The target is an HK97 gp10 family phage protein from an uncultured Caudovirales phage.

Target sequence: MKKLLTAIQKAAADTASFVEHDIRRSALAHGWDKDVVANTHVSYEGGDFKVHTSPEHASRAFVHEYGNEATRPTAVIRKYNNNPGKASEAFVTHLQHHMRGK

Starting minibinder: SESELSEGENGEIARIPFFVKMLRQNPDAYEDFKEALKELENEEFEDEEERKAFEEFKENLRAFERWKARGGEEEEEEEEEEEE

Folding the sequences together gives this model.
Amino acid sequence: MKKLLTAIQKAAADTASFVEHDIRRSALAHGWDKDVVANTHVSYEGGDFKVHTSPEHASRAFVHEYGNEATRPTAVIRKYNNNPGKASEAFVTHLQHHMRGK
Amino acid sequence: SESELSEGENGEIARIPFFVKMLRQNPDAYEDFKEALKELENEEFEDEEERKAFEEFKENLRAFERWKARGGEEEEEEEEEEEE
Repeated sequence: MKKLLTAIQKAAADTASFVEHDIRRSALAHGWDKDVVANTHVSYEGGDFKVHTSPEHASRAFVHEYGNEATRPTAVIRKYNNNPGKASEAFVTHLQHHMRGK
Repeated sequence: SESELSEGENGEIARIPFFVKMLRQNPDAYEDFKEALKELENEEFEDEEERKAFEEFKENLRAFERWKARGGEEEEEEEEEEEE
């Protein structure tokens, strides 16, 4: 069963990479600054995908996602969170692959 | 809201809950993982990363079980256009 734990972690990391690419693509399409997008990453942590940037980009990323008094939110991450099927399908596929020892 | 994980000090913008949501979509996987947990509790993990992975796995299964105990409600359903 330690094989299952390893496979879960590998599948989650593969899925985080998939989610990162999807989020970056959507962020560009919704007008996030390119340097903010280039510094936006997704990692798997504690059962969640953590979407994060370098500290110097965080303030702009936050305004892009959540908006402020002058700026409408793009809600890129929230919209992705509302569509869980793509990430789940990717995870199951990757998990099955890793369980077969590939 | 704004509110809060906002601080940019660690650079985190948001978290997307995943493992629990994946279990909601795949109940057969939950049963398999529950069986795996029983076997893994008898293991000794000498590698710190493996031990962390085990504790994370266990905590995620407990979180799913708490969701089921609440009646399996919807956290994602309603168009909640705000937060995280």

The structures here are all computer models, and every gain, loss or tie in binding was likewise calculated rather than measured.

## Mutant 1

G11A/D32F/E82S was predicted to bind more tightly than the starting minibinder and became the working design. In the binder's second helix, D32 had made no lasting contact, whereas F32 lay against the target's L4. Covering that leucine with an aromatic ring is a plausible source of the gain, though the mutations were not tested separately. A11 kept the glycine's backbone hydrogen bond to target T53, and position 82 stayed out of the interface.

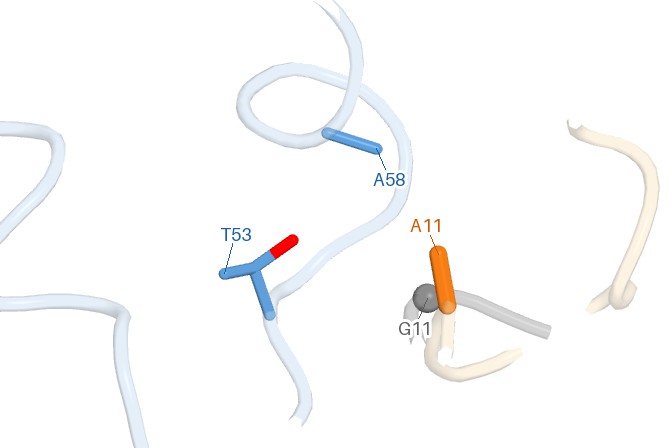
G11A near target T53 and A58, with the old side chain in gray, the new one in orange and target residues in blue. The close-ups each come from a single predicted structure, whose polar contacts are dashed; the description keeps to bonds found in a majority of the models.

## Mutant 2

A11L/A14L/E39L/F57D was predicted to be very harmful. The binder's F57, in the third helix, had covered the target's L5 and I8, but aspartate only grazed I8. A charge in place of a ring beside those hydrophobic residues probably outweighed the reach that L11 and L14 gained toward target A58 and R78. L39 still met target M1.

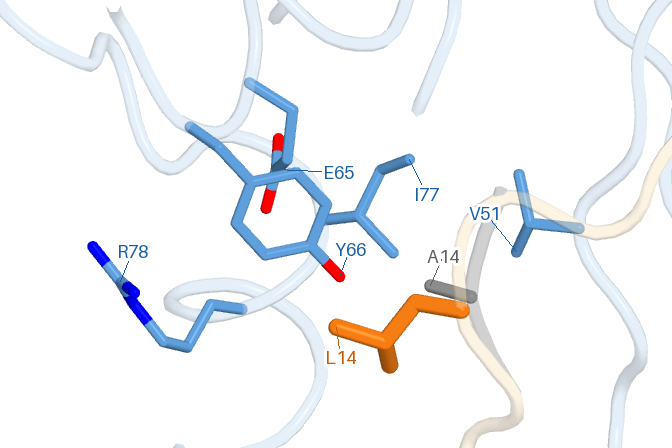
A14L among target V51, E65, Y66, I77 and R78.

## Mutant 3

E12Y/A14V/F32I/E56T was predicted to bind more weakly than the working design. Isoleucine at binder position 32 lost the contact with target L4, which fits the idea that the longer phenylalanine was useful. On the binder's strand, V14 added a contact with target Y66, but I13 lost its backbone hydrogen bond to that tyrosine. Y12 and T56 kept their old target partners, K50 and G46.

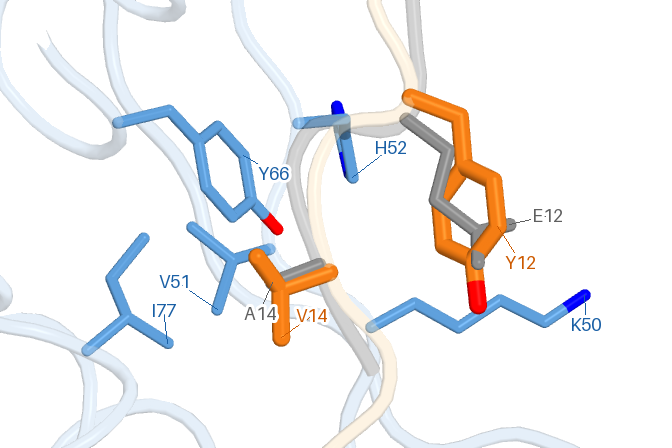
A14V and E12Y with target K50, V51, H52, Y66 and I77.

## Mutant 4

A11G/P17R/D47S came out as harmless in the prediction, and the working design stayed as it was. The backbone bond to target T53 survived the return to glycine, so it did not need the alanine's methyl group. R17, at the end of the binder's strand, gained a backbone hydrogen bond to target N81, while the binder's N10 and I13 let go of target H52. These shifts may have cancelled out. Position 47 touched nothing steadily before or after.

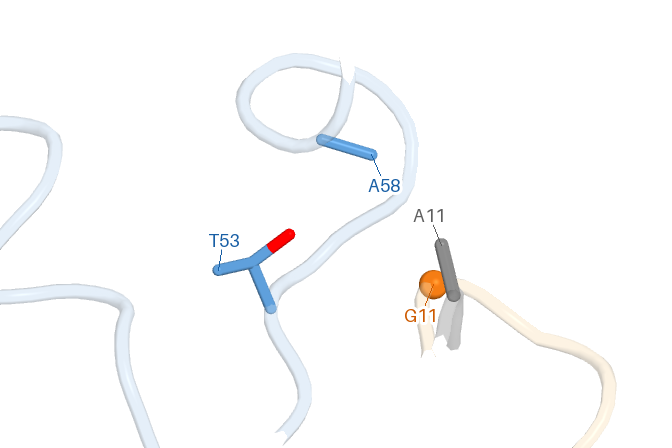
A11G beside target T53 and A58.

## Mutant 5

Weaker binding was predicted for I16L/E39Y/E56N/F57V. Valine at binder position 57 was hydrophobic but apparently too short, losing target L5 and scarcely reaching I8. On the strand, L16 kept its backbone pairing with target F49 but lost contact with V51. N56 loosened its hold on target G46, while Y39 stayed on M1.

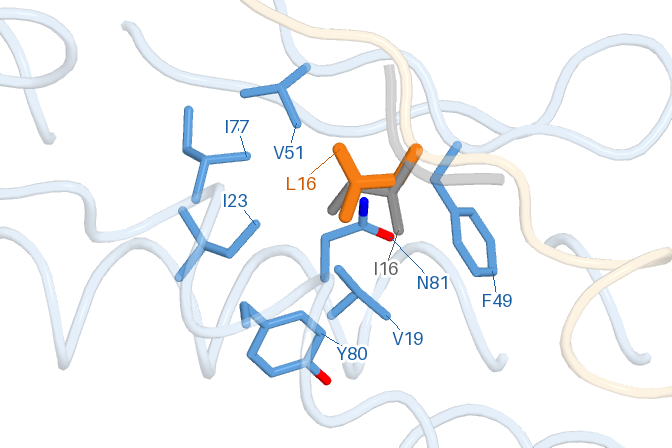
I16L with target V19, I23, F49, V51, I77, Y80 and N81.

## Mutant 6

R15M/F32M/F57M was predicted to bind far more weakly. R15, on the binder's strand, had formed salt bridges with the target's E45 and D48; uncharged methionine could only rest against K50. M32 left target L4 for L95, Q96 and M99, and M57 held I8 without L5. The binder's F18 also lost its backbone bond to target G47 and its contacts with S88 and F91, so the damage may have had several sources.

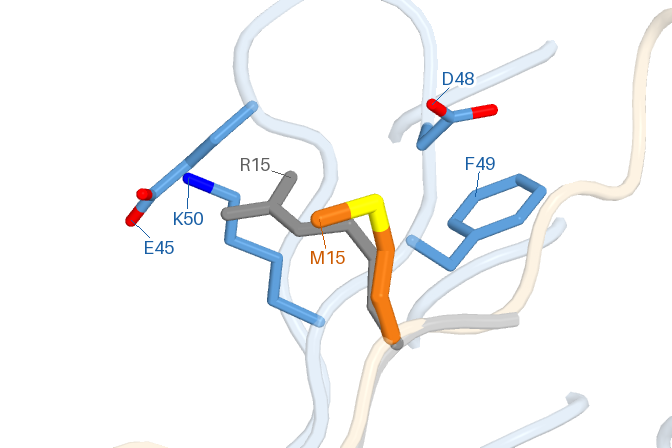
R15M facing target E45, D48, F49 and K50.

## Mutant 7

For N10S/I13M/F18K/Q25E, the prediction was strongly harmful. The binder could not be placed reliably, leaving only the old contacts to reason from. Its F18, just past the strand, had sat among the target's F49, A87, S88 and F91, a largely nonpolar pocket that should suit lysine poorly. The other mutations altered the binder's hydrogen-bonding partners for target H52 and S88, and the isoleucine lying against A61, F62 and I77.

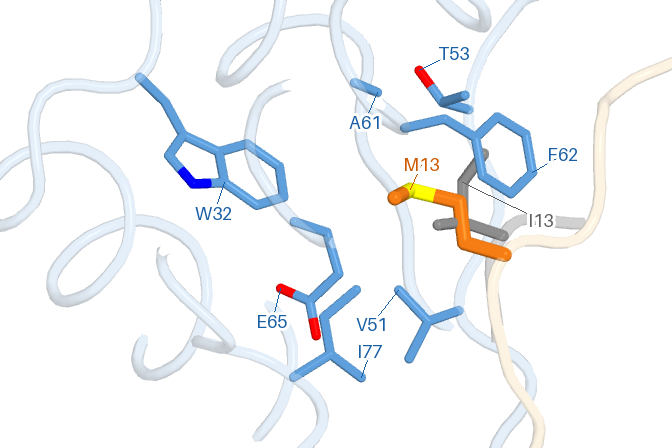
I13M with target W32, V51, T53, A61, F62, E65 and I77.

## Mutant 8

A14W/F19T/K21Y/E39M was predicted to bind much more weakly, and its position on the target was too uncertain to read. In the working design, the binder's first helix began with F19 against target G47, and K21 hydrogen-bonded to target N81. Threonine removed the ring, tyrosine removed the flexible amine, and tryptophan added bulk near target I77. Which mattered most could not be told.

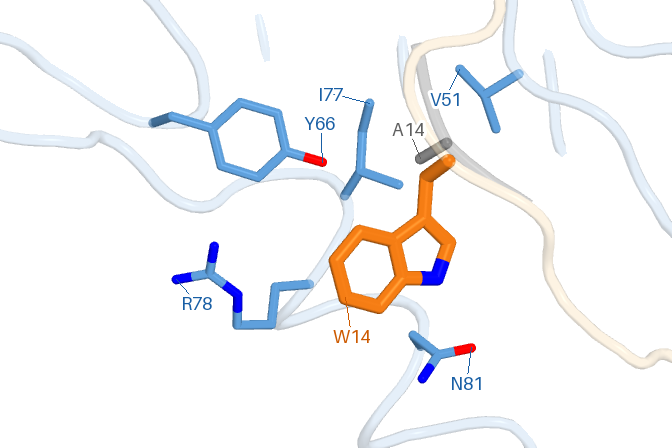
A14W near target V51, Y66, I77, R78 and N81.

## Mutant 9

F18L/N26I/E39H/F45L was predicted to be harmful. Both leucines covered less than the rings they replaced: L18 stayed in its pocket but lost target S88, and L45, in the loop after the second helix, kept target K2 but lost L5. Being hydrophobic may not be enough at these positions. I26 touched target S88 instead of V92, and H39 remained on M1.

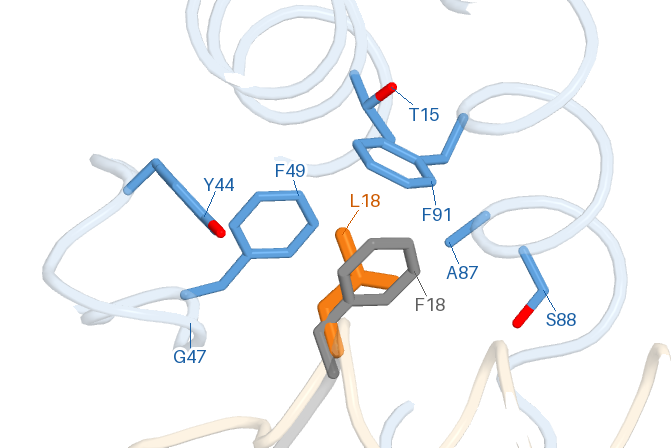
F18L with target T15, Y44, G47, F49, A87, S88 and F91.

## Mutant 10

A11L/I16L/E50Q/N60D was also predicted to bind more weakly, and the contacts did not explain it well. L11 reached the target's P55 and A58, and this time L16 kept V51 and added side-chain contact with F49. Binder positions 50 and 60 remained peripheral. Elsewhere, the binder's I13 lost target H52 and its E56 lost G46. Isoleucine's general preference for strands might have contributed to both I16L results.

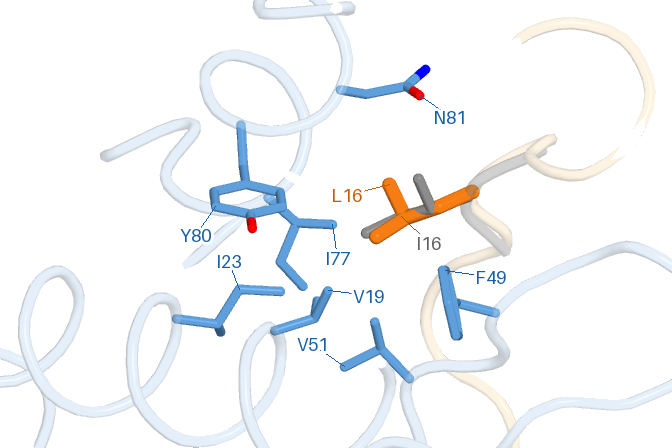
I16L among target V19, I23, F49, V51, I77, Y80 and N81.

## Mutant 11

The models rated A14W/P17R/K21R/F45I as harmful. W14 spread across the target's W32, V51, A61, F62, E65, Y66 and I77 and hydrogen-bonded to Y66, though its binder neighbor I13 lost A61 and H52. Both arginines formed hydrogen bonds with target N81. I45, however, gave up target K2 and hardly reached L5. Since P17R had been tolerated in mutant 4, losing the ring at 45 was a reasonable suspect.

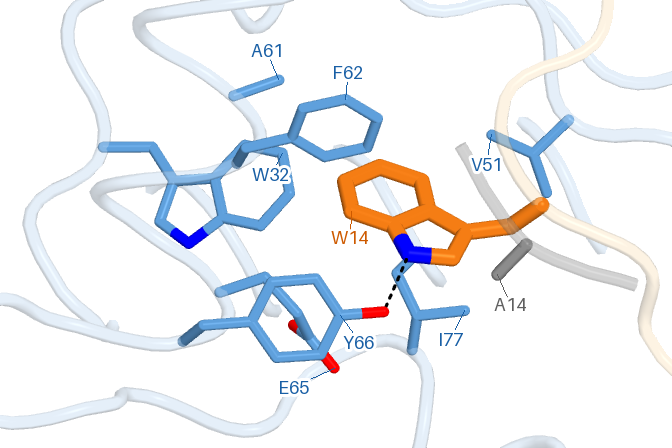
A14W against target W32, V51, A61, F62, E65, Y66 and I77.

## Mutant 12

E43P/F45I/A53V/N60A was predicted to be very harmful. The binder's E43 and F45 had both rested against target K2, and neither replacement did, although I45 kept L5. In the third helix, V53 gained target Q9, but the unchanged F57 lost L5 and A60 made no lasting contact. A looser grip on the target's N-terminal helix probably accounted for the drop.

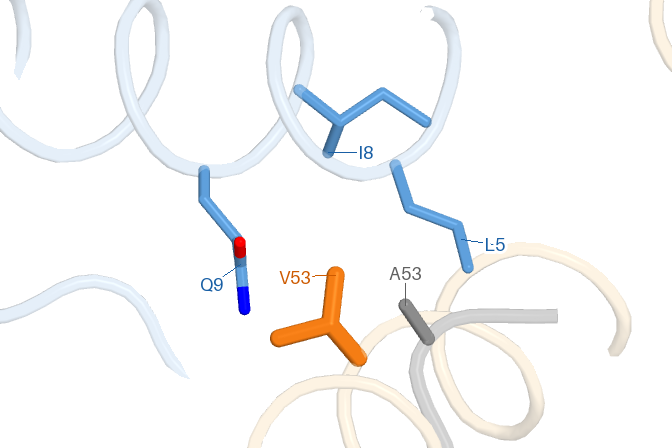
A53V beside target L5, I8 and Q9.

## Mutant 13

Much weaker binding was predicted for A11N/F19Q/N26Y. Q19 preserved the backbone bond to target G47 but lost the ring's contact with it. Glycine leaves a flat patch of exposed backbone, which may favor an aromatic partner. The binder's N10 also lost target H52, and its I16 lost V51. New contacts from N11 to target P55, and from Y26 to S88 and E89, did not compensate.

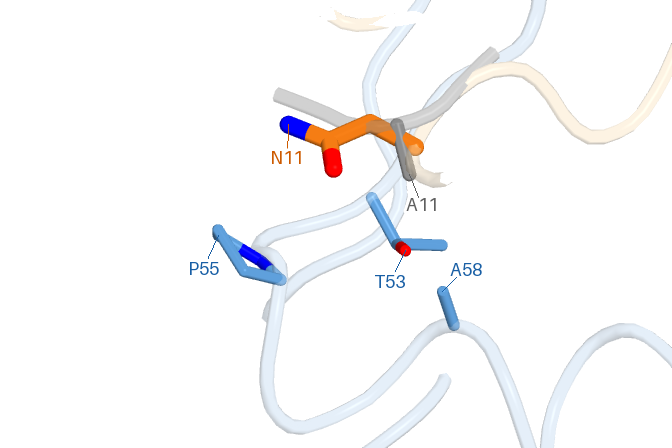
A11N near target T53, P55 and A58.

## Mutant 14

A14G/F19N/A36V/F57L was predicted to bind far more weakly, with no trustworthy model of the complex. It removed the binder's rings over target G47 and over L5 and I8, put a flexible glycine into the pairing strand, and enlarged a residue near target M1 and L4. Any of these could have contributed.

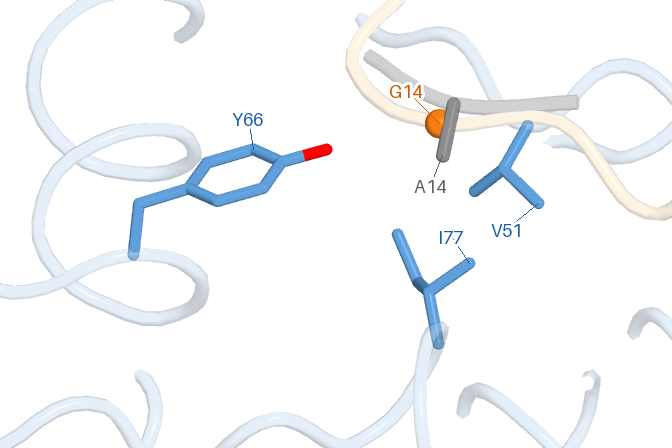
A14G with target V51, Y66 and I77.

## Mutant 15

S1Q/E12L/A14W/K21R was predicted to be helpful and became the working design. The binder's strand rearranged. Position 12 had faced target K50 as a glutamate; as a leucine it turned toward A61 and F62 and took over the backbone bond to T53 from binder A11. The binder's I13 now faced K50, and its N10 released H52. W14 lay against the target's V51, E65, Y66 and I77, with a hydrogen bond to Y66. R21 preserved the bonds to target N81, and Q1 only brushed R78.

L12 and W14 thus seemed to share the hydrophobic surface that I13 had occupied. A14W and K21R had both appeared in mutant 11, so their effect probably depended on the accompanying residues, here L12 and an intact F45.

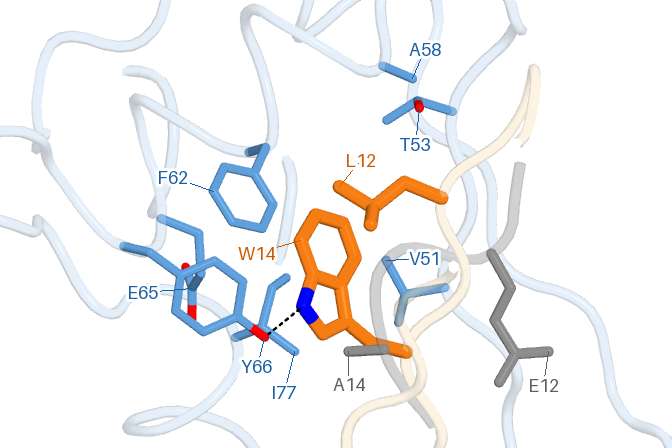
A14W and E12L with target V51, T53, A58, F62, E65, Y66 and I77.

## Mutant 16

I13V/M22F/A29Y/E59R was predicted to bind more tightly still and was carried forward. In the binder's second helix, A29 had made no lasting contact, but tyrosine reached the target's V92 and L95 and hydrogen-bonded to Q96. In the first helix, F22 kept target F91 and exchanged S88 for V92. Together the rings covered more of the target's C-terminal helix, a likely reason for the gain. V13 touched target K50 and H52, while R59 only skimmed G46.

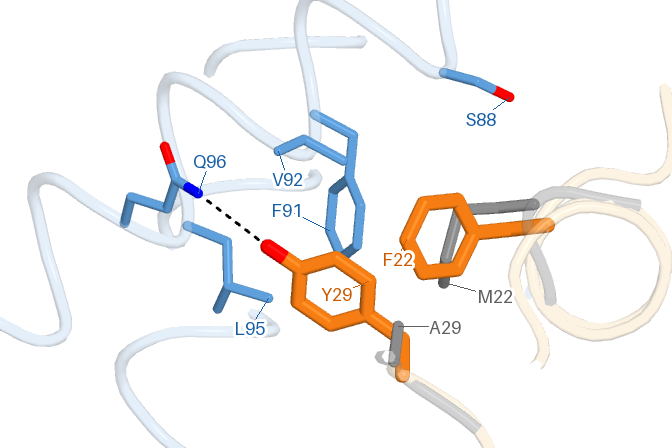
M22F and A29Y along target S88, F91, V92, L95 and Q96.

## Mutant 17

E44Q/F45H/F57I/N60T was predicted to be very harmful. Binder position 44 lost its backbone hydrogen bond to target K2, H45 left K2 and hardly met L5, and I57 retained only I8. The binder's L40 and E43 also came off K2, and T60 had no steady partner. As in earlier mutants, smaller or more polar residues seemed unable to stand in for these phenylalanines.

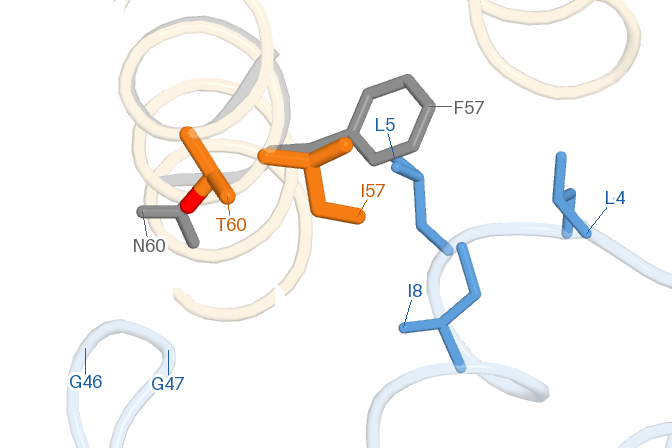
F57I and N60T with target L4, L5, I8, G46 and G47.

## Mutant 18

E4L/E9D/A11S was predicted to be harmless and was not adopted. All three mutations lay in the binder's N-terminal loop. L4 gained a contact with target F62, D9 lost a faint one with P55, and S11 stayed marginal near T53, P55 and A58. This loop appeared to contribute little in the working design.

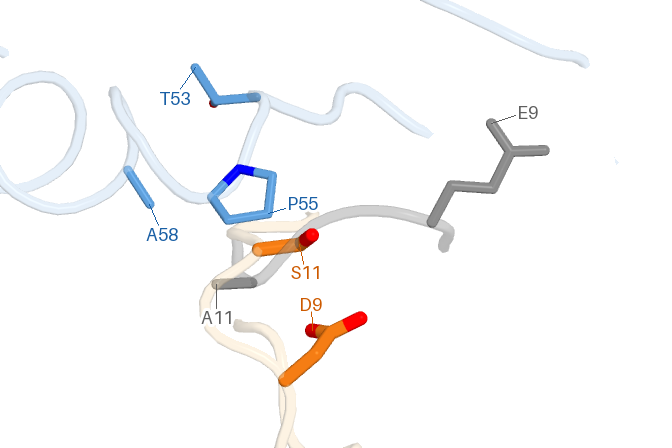
A11S and E9D near target T53, P55 and A58.

## The final design and what the target wants

The best design was mutant 16, carrying the mutations of mutants 1, 15 and 16. It was predicted to bind far more tightly than the starting minibinder, with a confidently modelled interface.

Final sequence: QESELSEGENALVWRIPFFVRFLRQNPDYYEFFKEALKELENEEFEDEEERKAFEEFKRNLRAFERWKARGGEEEEEEEEESEE

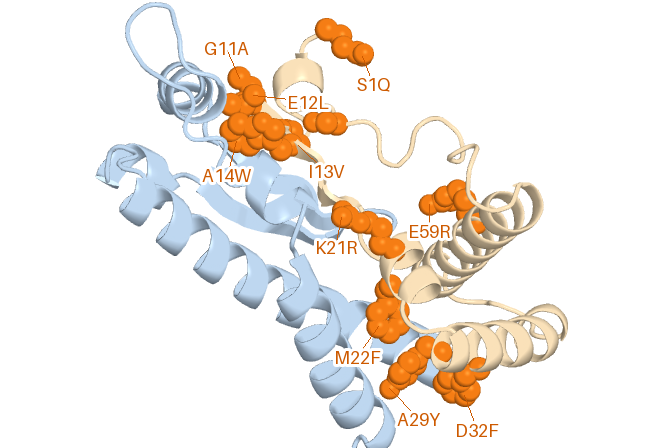
The final complex, with the target in pale blue, the binder in pale orange and side chains that differ from the start as orange spheres.

The predictions favored a binder strand that paired through its backbone with the target's F49, V51 and T53. Along it, they favored leucine at 12 against target A61 and F62, tryptophan at 14 against Y66 and I77, and isoleucine at 16 against V51. Arginine at 15 was worth keeping, although its salt bridges were absent from the final model. Position 21 suited lysine or arginine, able to hydrogen-bond to target N81.

Beyond the strand, the predictions favored aromatic rings on the binder: F18 in the pocket by target F49 and F91, F19 on G47, and F22 and Y29 along the target's C-terminal helix. The target's N-terminal helix was held by F32, F33, L40, F45 and F57, with E43 and E44 engaging target K2.

The main thing to avoid was replacing the binder's phenylalanines at 18, 19, 32, 45 or 57. Every mutant that did so was predicted to bind more weakly, even with a hydrophobic substitute, and extra contacts at the edges never made up the loss. Because mutations always came in groups, these preferences are inferences from recurring patterns.